# A minibinder against the copper chaperone PCu(A)C

The target is PCu(A)C, a copper chaperone from an unclassified Bordetella, and the binder is a helical protein of 66 residues.

Target sequence: MKQAIMLAGLLALPAAAAYAQGGGMPGMSPSATMHDMAPSQASAAPENVSIQGCWIRLLPGGAPSAGYFTVENSGNEPVSLVGVHTDAFGMAMLHQTRKDSKGMMGMSPVSDVPVPPKGRLAFAPGGYHVMLEKPTRPLHAGDKVALTLRLGGNRMLRTQCEARSPASAAK

Starting binder: SRREEFLRRLLRLQEKYARAKARAAGDGPAAPEAIRSAVRRDMARLAEEYPDLIDIALIIFYDILR

A model of the two together, with the target as the first chain:
């Protein structure tokens, strides 16, 4: 009746269950993982990368504002800035001013801003900046605005920025 | 100062083009191509006089020009 058939059927069961669950566990959905990853748990990367001198030029008349800072990378590996977030504006993105082949100045989003090992990169007028649109509250010169920079490898770096008048220059 | 002069001139242009856009609003909020072309000409003149400050003008006119 049954001995040879029963042995063959038993060997197939463990493989199917194990392989179905062993696949890539994303587990790191941004909404859930960001919620559970307190700053103290996700702070390992910030020790080698820092933001210095962050300020925001506030522009009138519903125009976008722009954020500027210097990134320092004291580590032995390159680091990329790949995103930016803030609660003070409804939209924030990494941007660059460039001159095209006809000598025309323009601005465009950038998806990746590399900072070399043992290097610095300035976000300064005329180059890289954070474009900031649709303030979520009134902002005035002297206000402090938190920006969160997203690094490669889903790491985060937070900095405080001073809002400044339209005529301001970097300190 | 030179920066303050630049900003006063830039804000006058912003007001000029805000009014021009409002007068042309019969077809919605998008600026007509004639307004975009005029902005580009004024920005080219500003870039000749203030090459170090043109970034501020690019930010102010970003919505009109995109």
């Amino acid at each position: 009746m049954k001995q040879a058939i029963m042995l063959a059927g038993l060997l197939a069961l463990p493989a199917a269950a194990a392989y179905a669950q062993g696949g890539g566990m994303p587990g790191m959905s941004p909404s859930a993982t960001m919620h559970d990853m307190a700053p103290s748990q996700a702070s390992a990367a910030p020790e080698n990368v820092s933001i210095q001198g962050c300020w925001i030029r506030l522009l009138p008349g519903g125009a976008p504002s722009a954020g500027y800072f210097t990134v320092e990378n004291s580590g032995n590996e390159p680091v990329s800035l790949v995103g930016v977030h803030t609660d003070a504006f409804g939209m924030a993105m990494l941007h660059q001013t460039r001159k095209d082949s006809k000598g025309m100045m323009g601005m465009s989003p950038v998806s990746d801003v590399p900072v070399p090992p043992k290097g610095r990169l300035a976000f300064a007028p005329g180059g890289y900046h954070v474009m900031l649109e649709k303030p979520t509250r009134p902002l005035h010169a002297g206000d402090k605005v938190a920006l969160t920079l997203r690094l490669g490898g889903n790491r985060m770096l937070r900095t405080q920025c001073e809002a400044r008048s339209p005529a301001s220059a970097a300190k | 100062s030179r920066r303050e002069e630049f900003l006063r001139r830039l804000l006058r242009l912003q007001e000029k083009y805000a009014r021009a856009k409002a007068r042309a609003a019969g077809d919605g909020p998008a600026a007509p191509e004639a307004i975009r072309s005029a902005v580009r000409r004024d920005m080219a003149r500003l870039a000749e006089e203030y090459p170090d400050l043109i970034d501020i003008a690019l930010i102010i006119f970003y919505d009109i020009l995109r």

The site spans strands and adjoining loops. The target's Leu59, Pro64, Met105, Met107 and Met131 offer nonpolar surface, with Arg57, Tyr68, His95 and Glu133 supplying polar groups. The binder lays its third helix here, while its first reaches the target's Pro166 and Ala167.

All structures and outcomes here are computed, with nothing measured at the bench. Each trial modifies the reference, the best design so far, initially the starting binder.

## The third helix and its neighbours

Trial 1 puts glutamine in place of the binder's Ile56 and valine in place of Ile59. Against the target, this form is predicted to perform far worse than the reference. Ile56 normally rests on the target's Arg57 and Leu59, and Ile59 on its Leu59, Pro64 and Met107. The variant cannot be placed reliably, plausibly because one side chain turns polar and the other shrinks over the same nonpolar patch.

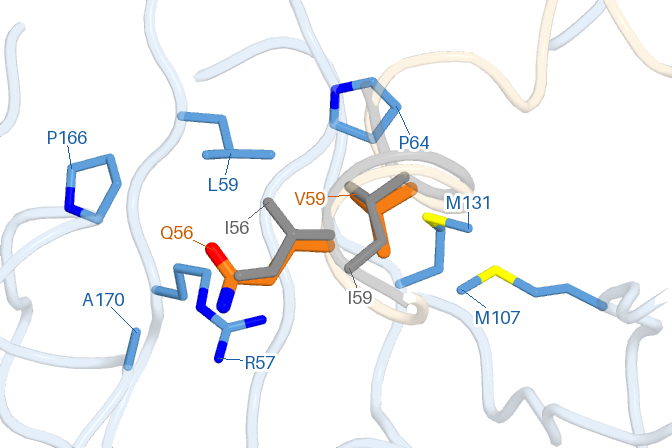
Gln56 and Val59 near the target's Arg57, Leu59 and Met107, with old side chains gray, new ones orange and target residues blue. These views use one predicted model apiece and draw its polar contacts as dashes; only those that persist from model to model count as bonds in the text.

Trial 2 has lysine in place of the binder's Gln14, methionine in place of Ile60 and phenylalanine in place of Asp63. This binder is expected to engage the target less tightly than the reference. Lys14 hydrogen-bonds to the target's Gly61 backbone, and Phe63 finds Pro64 while removing a negative charge near Glu133. Those look helpful, but Met60 leaves the target's Leu59 for Ala63, and the binder's Asp55 trades contacts with Thr97 and Gly126 for a salt bridge to Arg57. The contacts single out no culprit.

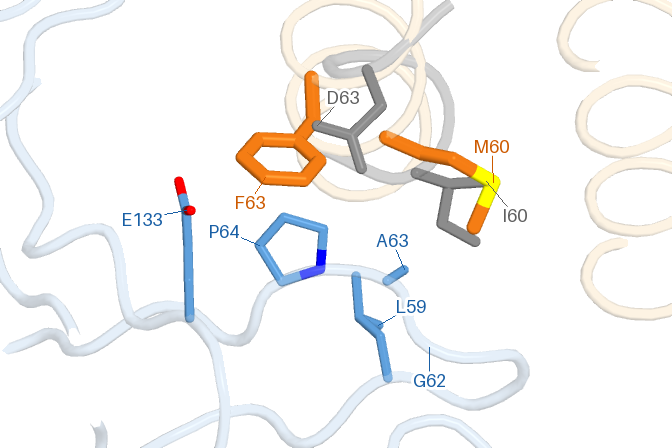
Met60 and Phe63 with the target's Leu59, Ala63, Pro64 and Glu133.

In trial 3, swap in tyrosine for the binder's Leu7 and leucine for Ile60, and predicted binding stays about level. Leu60 keeps the contact with the target's Leu59. Tyr7 retains the target's Pro166 and exchanges Ala167 for Pro60, which the binder's Leu11 releases, while Arg3 gains a hydrogen bond to the Ala167 backbone. The changes seem to balance, and the reference stands.

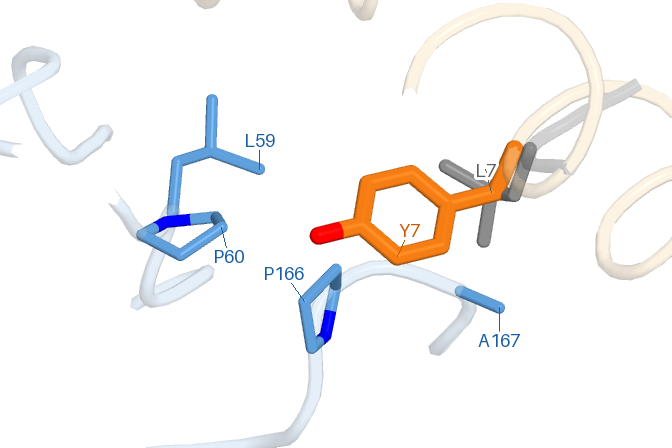
Tyrosine in place of Leu7, beside the target's Pro60, Pro166 and Ala167.

Trial 4, with phenylalanine in place of the binder's Arg3 and glutamine in place of Asp55, gives a weaker predicted hit than the reference. Phe3 adds the target's Pro166 to its Ala167 contact. Gln55, however, keeps only Pro125, losing the aspartate's hydrogen bonds to the target's Tyr68, Thr97 and Gly126 backbone. The short carboxylate probably fits these donors better than a longer, neutral amide.

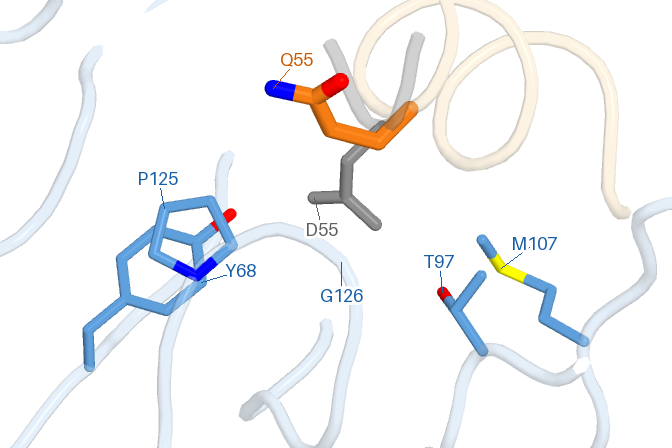
Glutamine in place of Asp55, among the target's Tyr68, Thr97, Pro125 and Gly126.

## The methionine surface and its borders

Trial 5 places phenylalanine at the binder's Leu58, leucine at Ile59 and valine at Tyr62. Together they make it stick far less tightly in the prediction. Phe58 and Leu59 keep their predecessors' partners, but Val62 touches only the target's Pro64, where the tyrosine covered His95 and Met131. Losing the ring is the likeliest cause, though the other two may fit less well than their contacts suggest.

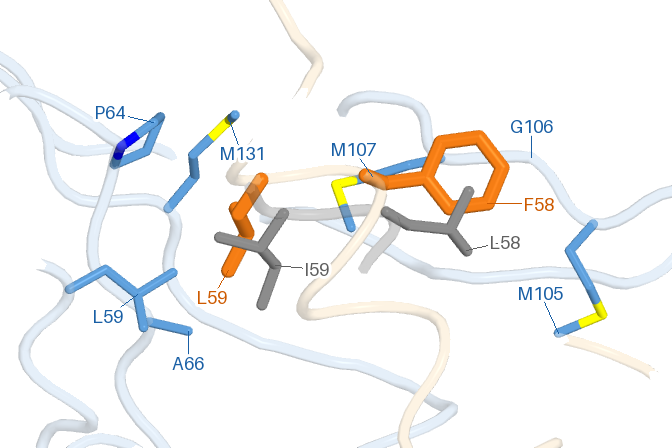
Phe58 and Leu59 of the binder against the target's Pro64, Met105 and Met107.

Trial 6 uses threonine in place of the binder's Ile60 and lysine in place of Tyr62. This form performs far worse than the reference computationally, with no dependable bound arrangement. Threonine offers the target's Leu59 less hydrocarbon, and lysine presumably cannot match a flat ring against His95 and Met131.

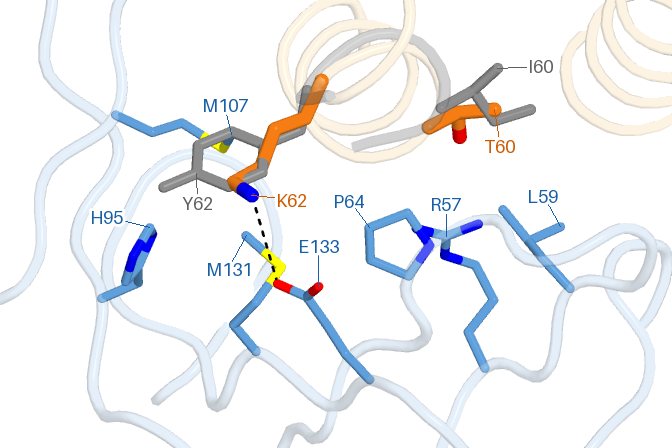
Thr60 and Lys62 near the target's Leu59, His95 and Met131.

Trial 7 sets phenylalanine in place of the binder's Ile56 and alanine in place of Leu58. Modelled engagement is far weaker than the reference's, and the binder's position becomes uncertain. Alanine is probably too short to replace leucine on the target's Met105 and Met107, and a ring may crowd its Arg57 and Leu59.

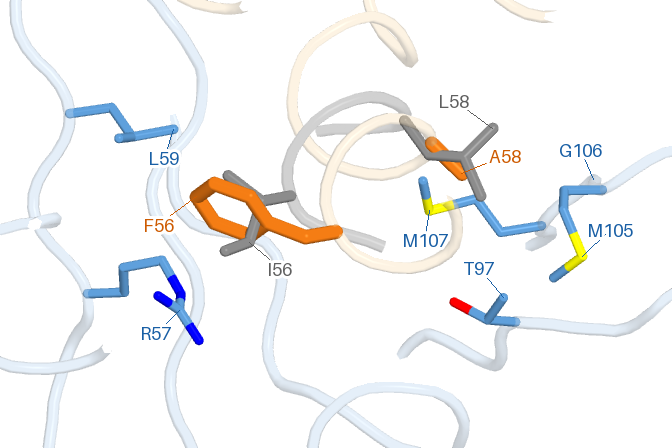
Phe56 and Ala58 near the target's Arg57, Leu59, Met105 and Met107.

In trial 8, swap in arginine for the binder's Pro32 and glutamine for Phe61, and it ends up a stronger predicted binder. Neither original residue holds a lasting target contact, nor does Arg32, but Gln61 hydrogen-bonds to the target's Met105 backbone. The binder's Arg40 now pairs with the target's Asp100, Arg3 bonds to the Ala167 backbone, and Asp55 settles against Arg57, though its Thr97 bond and some first-helix packing go. Gln61 is the more direct explanation, but it is not tested alone. Both substitutions enter the reference.

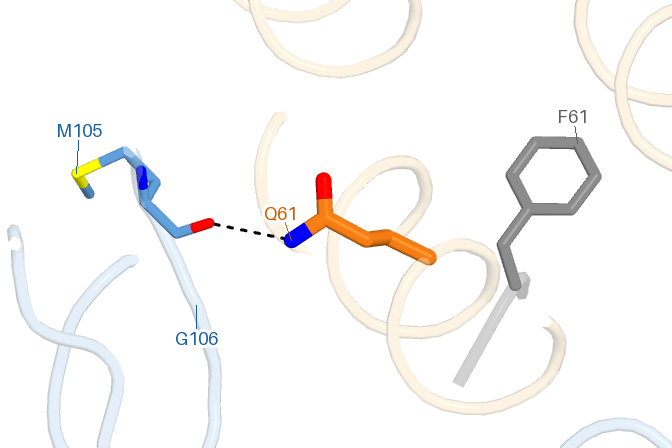
Glutamine in place of Phe61, beside the target's Met105 and Gly106.

Trial 9, with lysine in place of the binder's Leu58 and glutamine in place of Arg66, yields a far weaker computed hit and no trustworthy complex. Lysine brings a charge to the leucine's seat on the target's Met105 and Met107, while neutral glutamine cannot keep the salt bridge to Glu133. Either could be costly.

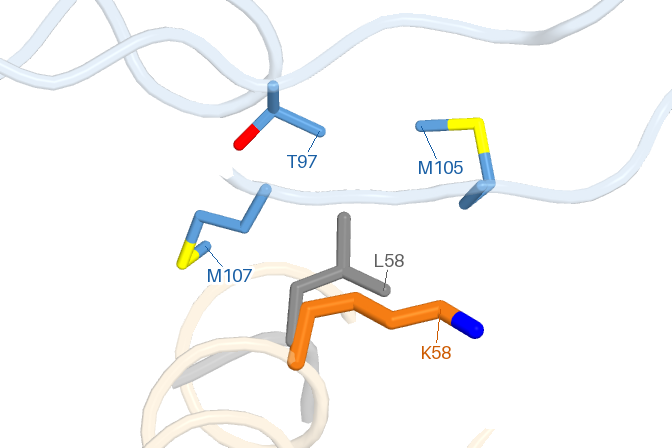
Lysine in place of Leu58, near the target's Met105 and Met107.

## Around the target's Arg57 and His95

Trial 10 puts asparagine in place of the binder's Ile54, serine in place of Asp55 and methionine in place of Leu58. Put simply, the binder is predicted to stick less tightly. Position 54 loses only glancing contacts. Ser55 hydrogen-bonds to the target's Arg57, but lacks the aspartate's salt bridge there and its bond to Tyr68. Met58 holds the target's Met105 without Met107, and the binder's Arg40 parts from Asp100, so the loss may have several sources.

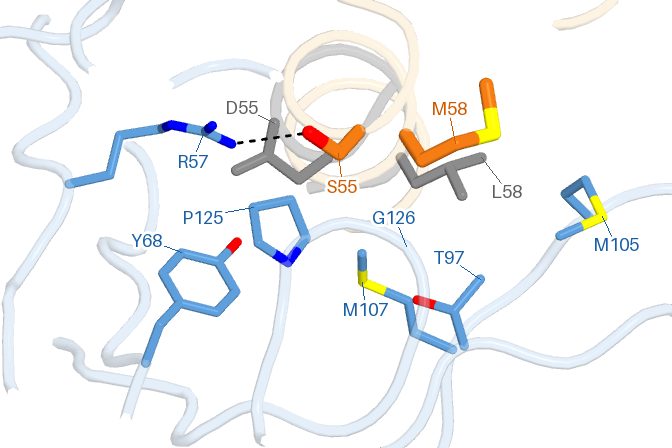
Ser55 and Met58 with the target's Arg57, Tyr68, Met105 and Met107.

Trial 11 has glutamine in place of the binder's Asp52 and aspartate in place of Tyr62. This form is predicted to perform far worse than the reference, and finds no convincing placement. Asp52 only grazes the target's Arg57, whereas Tyr62 lies across His95, Met107 and Met131. Suspicion falls on replacing that ring with a small acid near the target's Glu133.

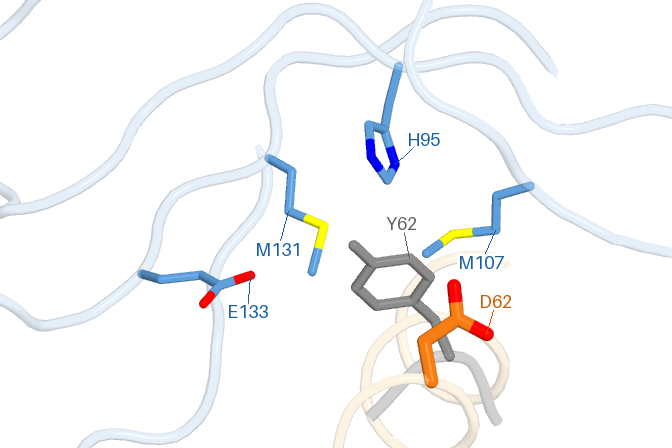
Aspartate in place of Tyr62, near the target's His95, Met107, Met131 and Glu133.

Trial 12 installs tyrosine in place of the binder's Ile56 and valine in place of Ile59. This binder is expected to engage far less tightly than the reference. Tyr56 keeps the isoleucine's partners and adds a hydrogen bond to the target's Pro166 backbone. But Val59 leaves the target's Leu59 for Met131, and the binder's Asp55 loses its Arg57 salt bridge and Tyr68 packing. The new contacts may come at the price of a poorly seated helix.

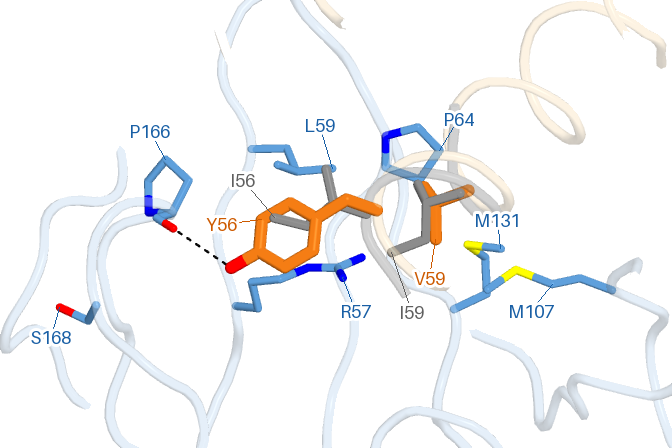
Tyr56 and Val59 with the target's Arg57, Leu59, Met131 and Pro166.

In trial 13, swap in methionine for the binder's Leu53 and tryptophan for Asp55, and predicted binding weakens. Position 53 has no persistent contact either way. Trp55 spreads over the target's Thr97, Met105, Pro125 and Gly126 but abandons Arg57 and Tyr68. As with glutamine and serine, nothing seems to make up for the carboxylate, even with a new bond from the binder's Tyr62 to the target's His95.

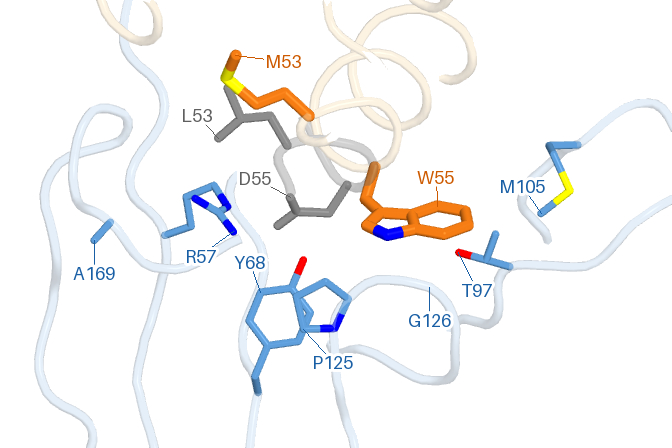
Met53 and Trp55 with the target's Arg57, Tyr68, Met105 and Pro125.

Trial 14, with alanine in place of the binder's Arg3, glutamine in place of Tyr62 and lysine in place of Arg66, gives a far weaker modelled hit. Ala3 loses the hydrogen bond to the target's Ala167, Gln62 keeps only Met107, and Lys66 misses Glu133 despite its charge. The binder shifts, and its Arg40 and Asp55 salt bridges break too.

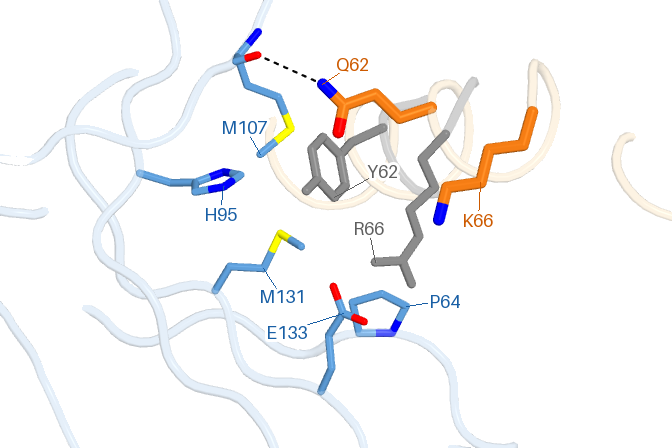
Gln62 and Lys66 with the target's His95, Met107, Met131 and Glu133.

## The target's loops and Leu59

Trial 15 brings asparagine in place of both Arg3 and Gln14 of the binder, and arginine in place of Ala18. These make it stick more tightly in the prediction. Asn3 preserves the arginine's packing and backbone hydrogen bond at the target's Ala167, which the binder's Leu53 now also touches. Positions 14 and 18 make no steady contact, so the interface explains little of the gain. All three substitutions carry forward.

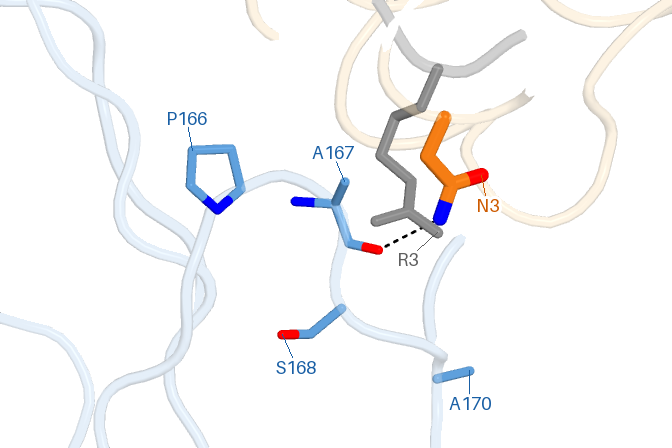
Asparagine in place of Arg3, beside the target's Pro166, Ala167 and Ser168.

Trial 16 puts proline in place of the binder's Ala57 and phenylalanine in place of Ile60. This form is predicted to perform better than the reference. Phe60 covers both Leu59 and Ala63 of the target, whereas isoleucine and leucine reach only the former and methionine only the latter. The binder's Leu7 and Ile54 also gain the target's Pro166 and Pro125, respectively. Pro57 makes no lasting contact but may adjust the start of its helix, so credit cannot be divided. Both substitutions join the reference.

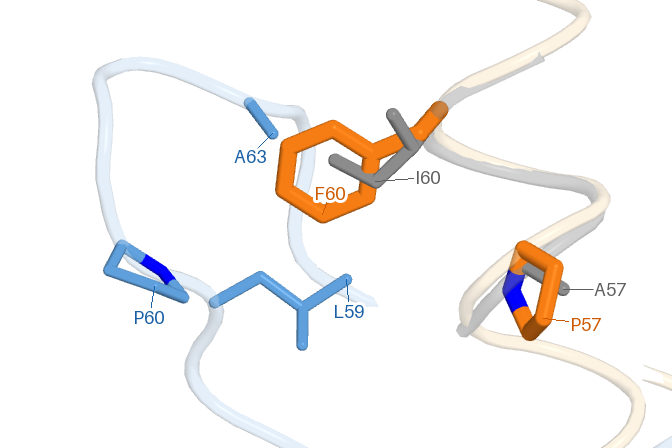
Pro57 and Phe60 near the target's Leu59, Pro60 and Ala63.

Trial 17 has valine in place of the binder's Leu7 and methionine in place of Leu58. This binder is expected to engage about as tightly as the reference, which is retained. Val7 keeps the target's Pro166 and Ala167, and Met58 keeps Met105 and Met107, though the binder's Leu53 slips off Ala167. Methionine's tolerance here suggests that the loss in trial 10 owes more to its companions.

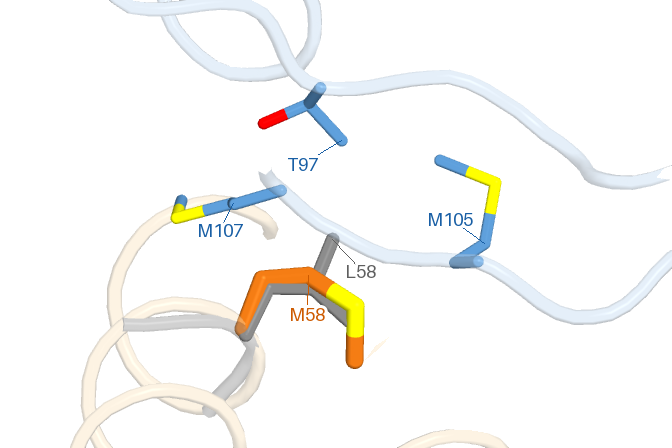
Methionine in place of Leu58, against the target's Met105 and Met107.

## What the target favors

The best design comes from trial 16 and also carries the substitutions of trials 8 and 15. It is predicted to bind far better than the start, with a confidently modelled interface.

Final binder: SRNEEFLRRLLRLNEKYRRAKARAAGDGPAAREAIRSAVRRDMARLAEEYPDLIDIPLIFQYDILR

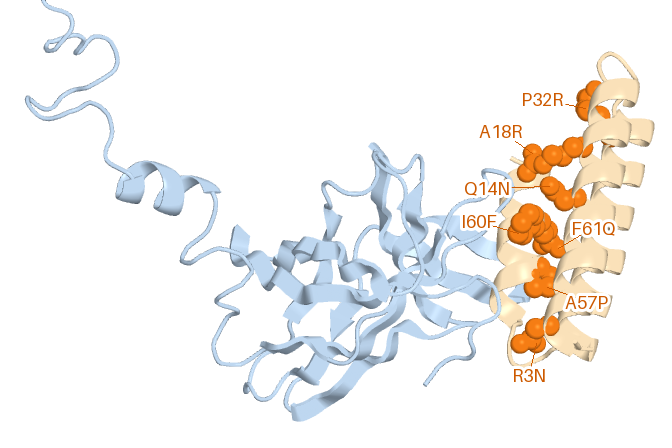
The final complex, target pale blue and binder pale orange, with side chains that differ from the start as orange spheres.

The predictions favor a nonpolar face on the binder's third helix: isoleucines at 56 and 59 against the target's Leu59, leucine or methionine at 58 on Met105 and Met107, phenylalanine at 60 across Leu59 and Ala63, and tyrosine at 62 over His95, Met107 and Met131.

Around that face, they favor matched polar groups: the binder's Asp55 for the target's Arg57 and Tyr68, Gln61 for the Met105 backbone, Arg40 for Asp100, Arg66 for Glu133, and Asn3 for the Ala167 backbone. Binder position 7 accepts several hydrophobic shapes.

Because substitutions always come in groups, these preferences are inferences. The predictions argue against replacing the binder's Asp55 or Tyr62, against rings at 56, and against small or polar side chains in the nonpolar face, particularly when an added contact displaces an established one.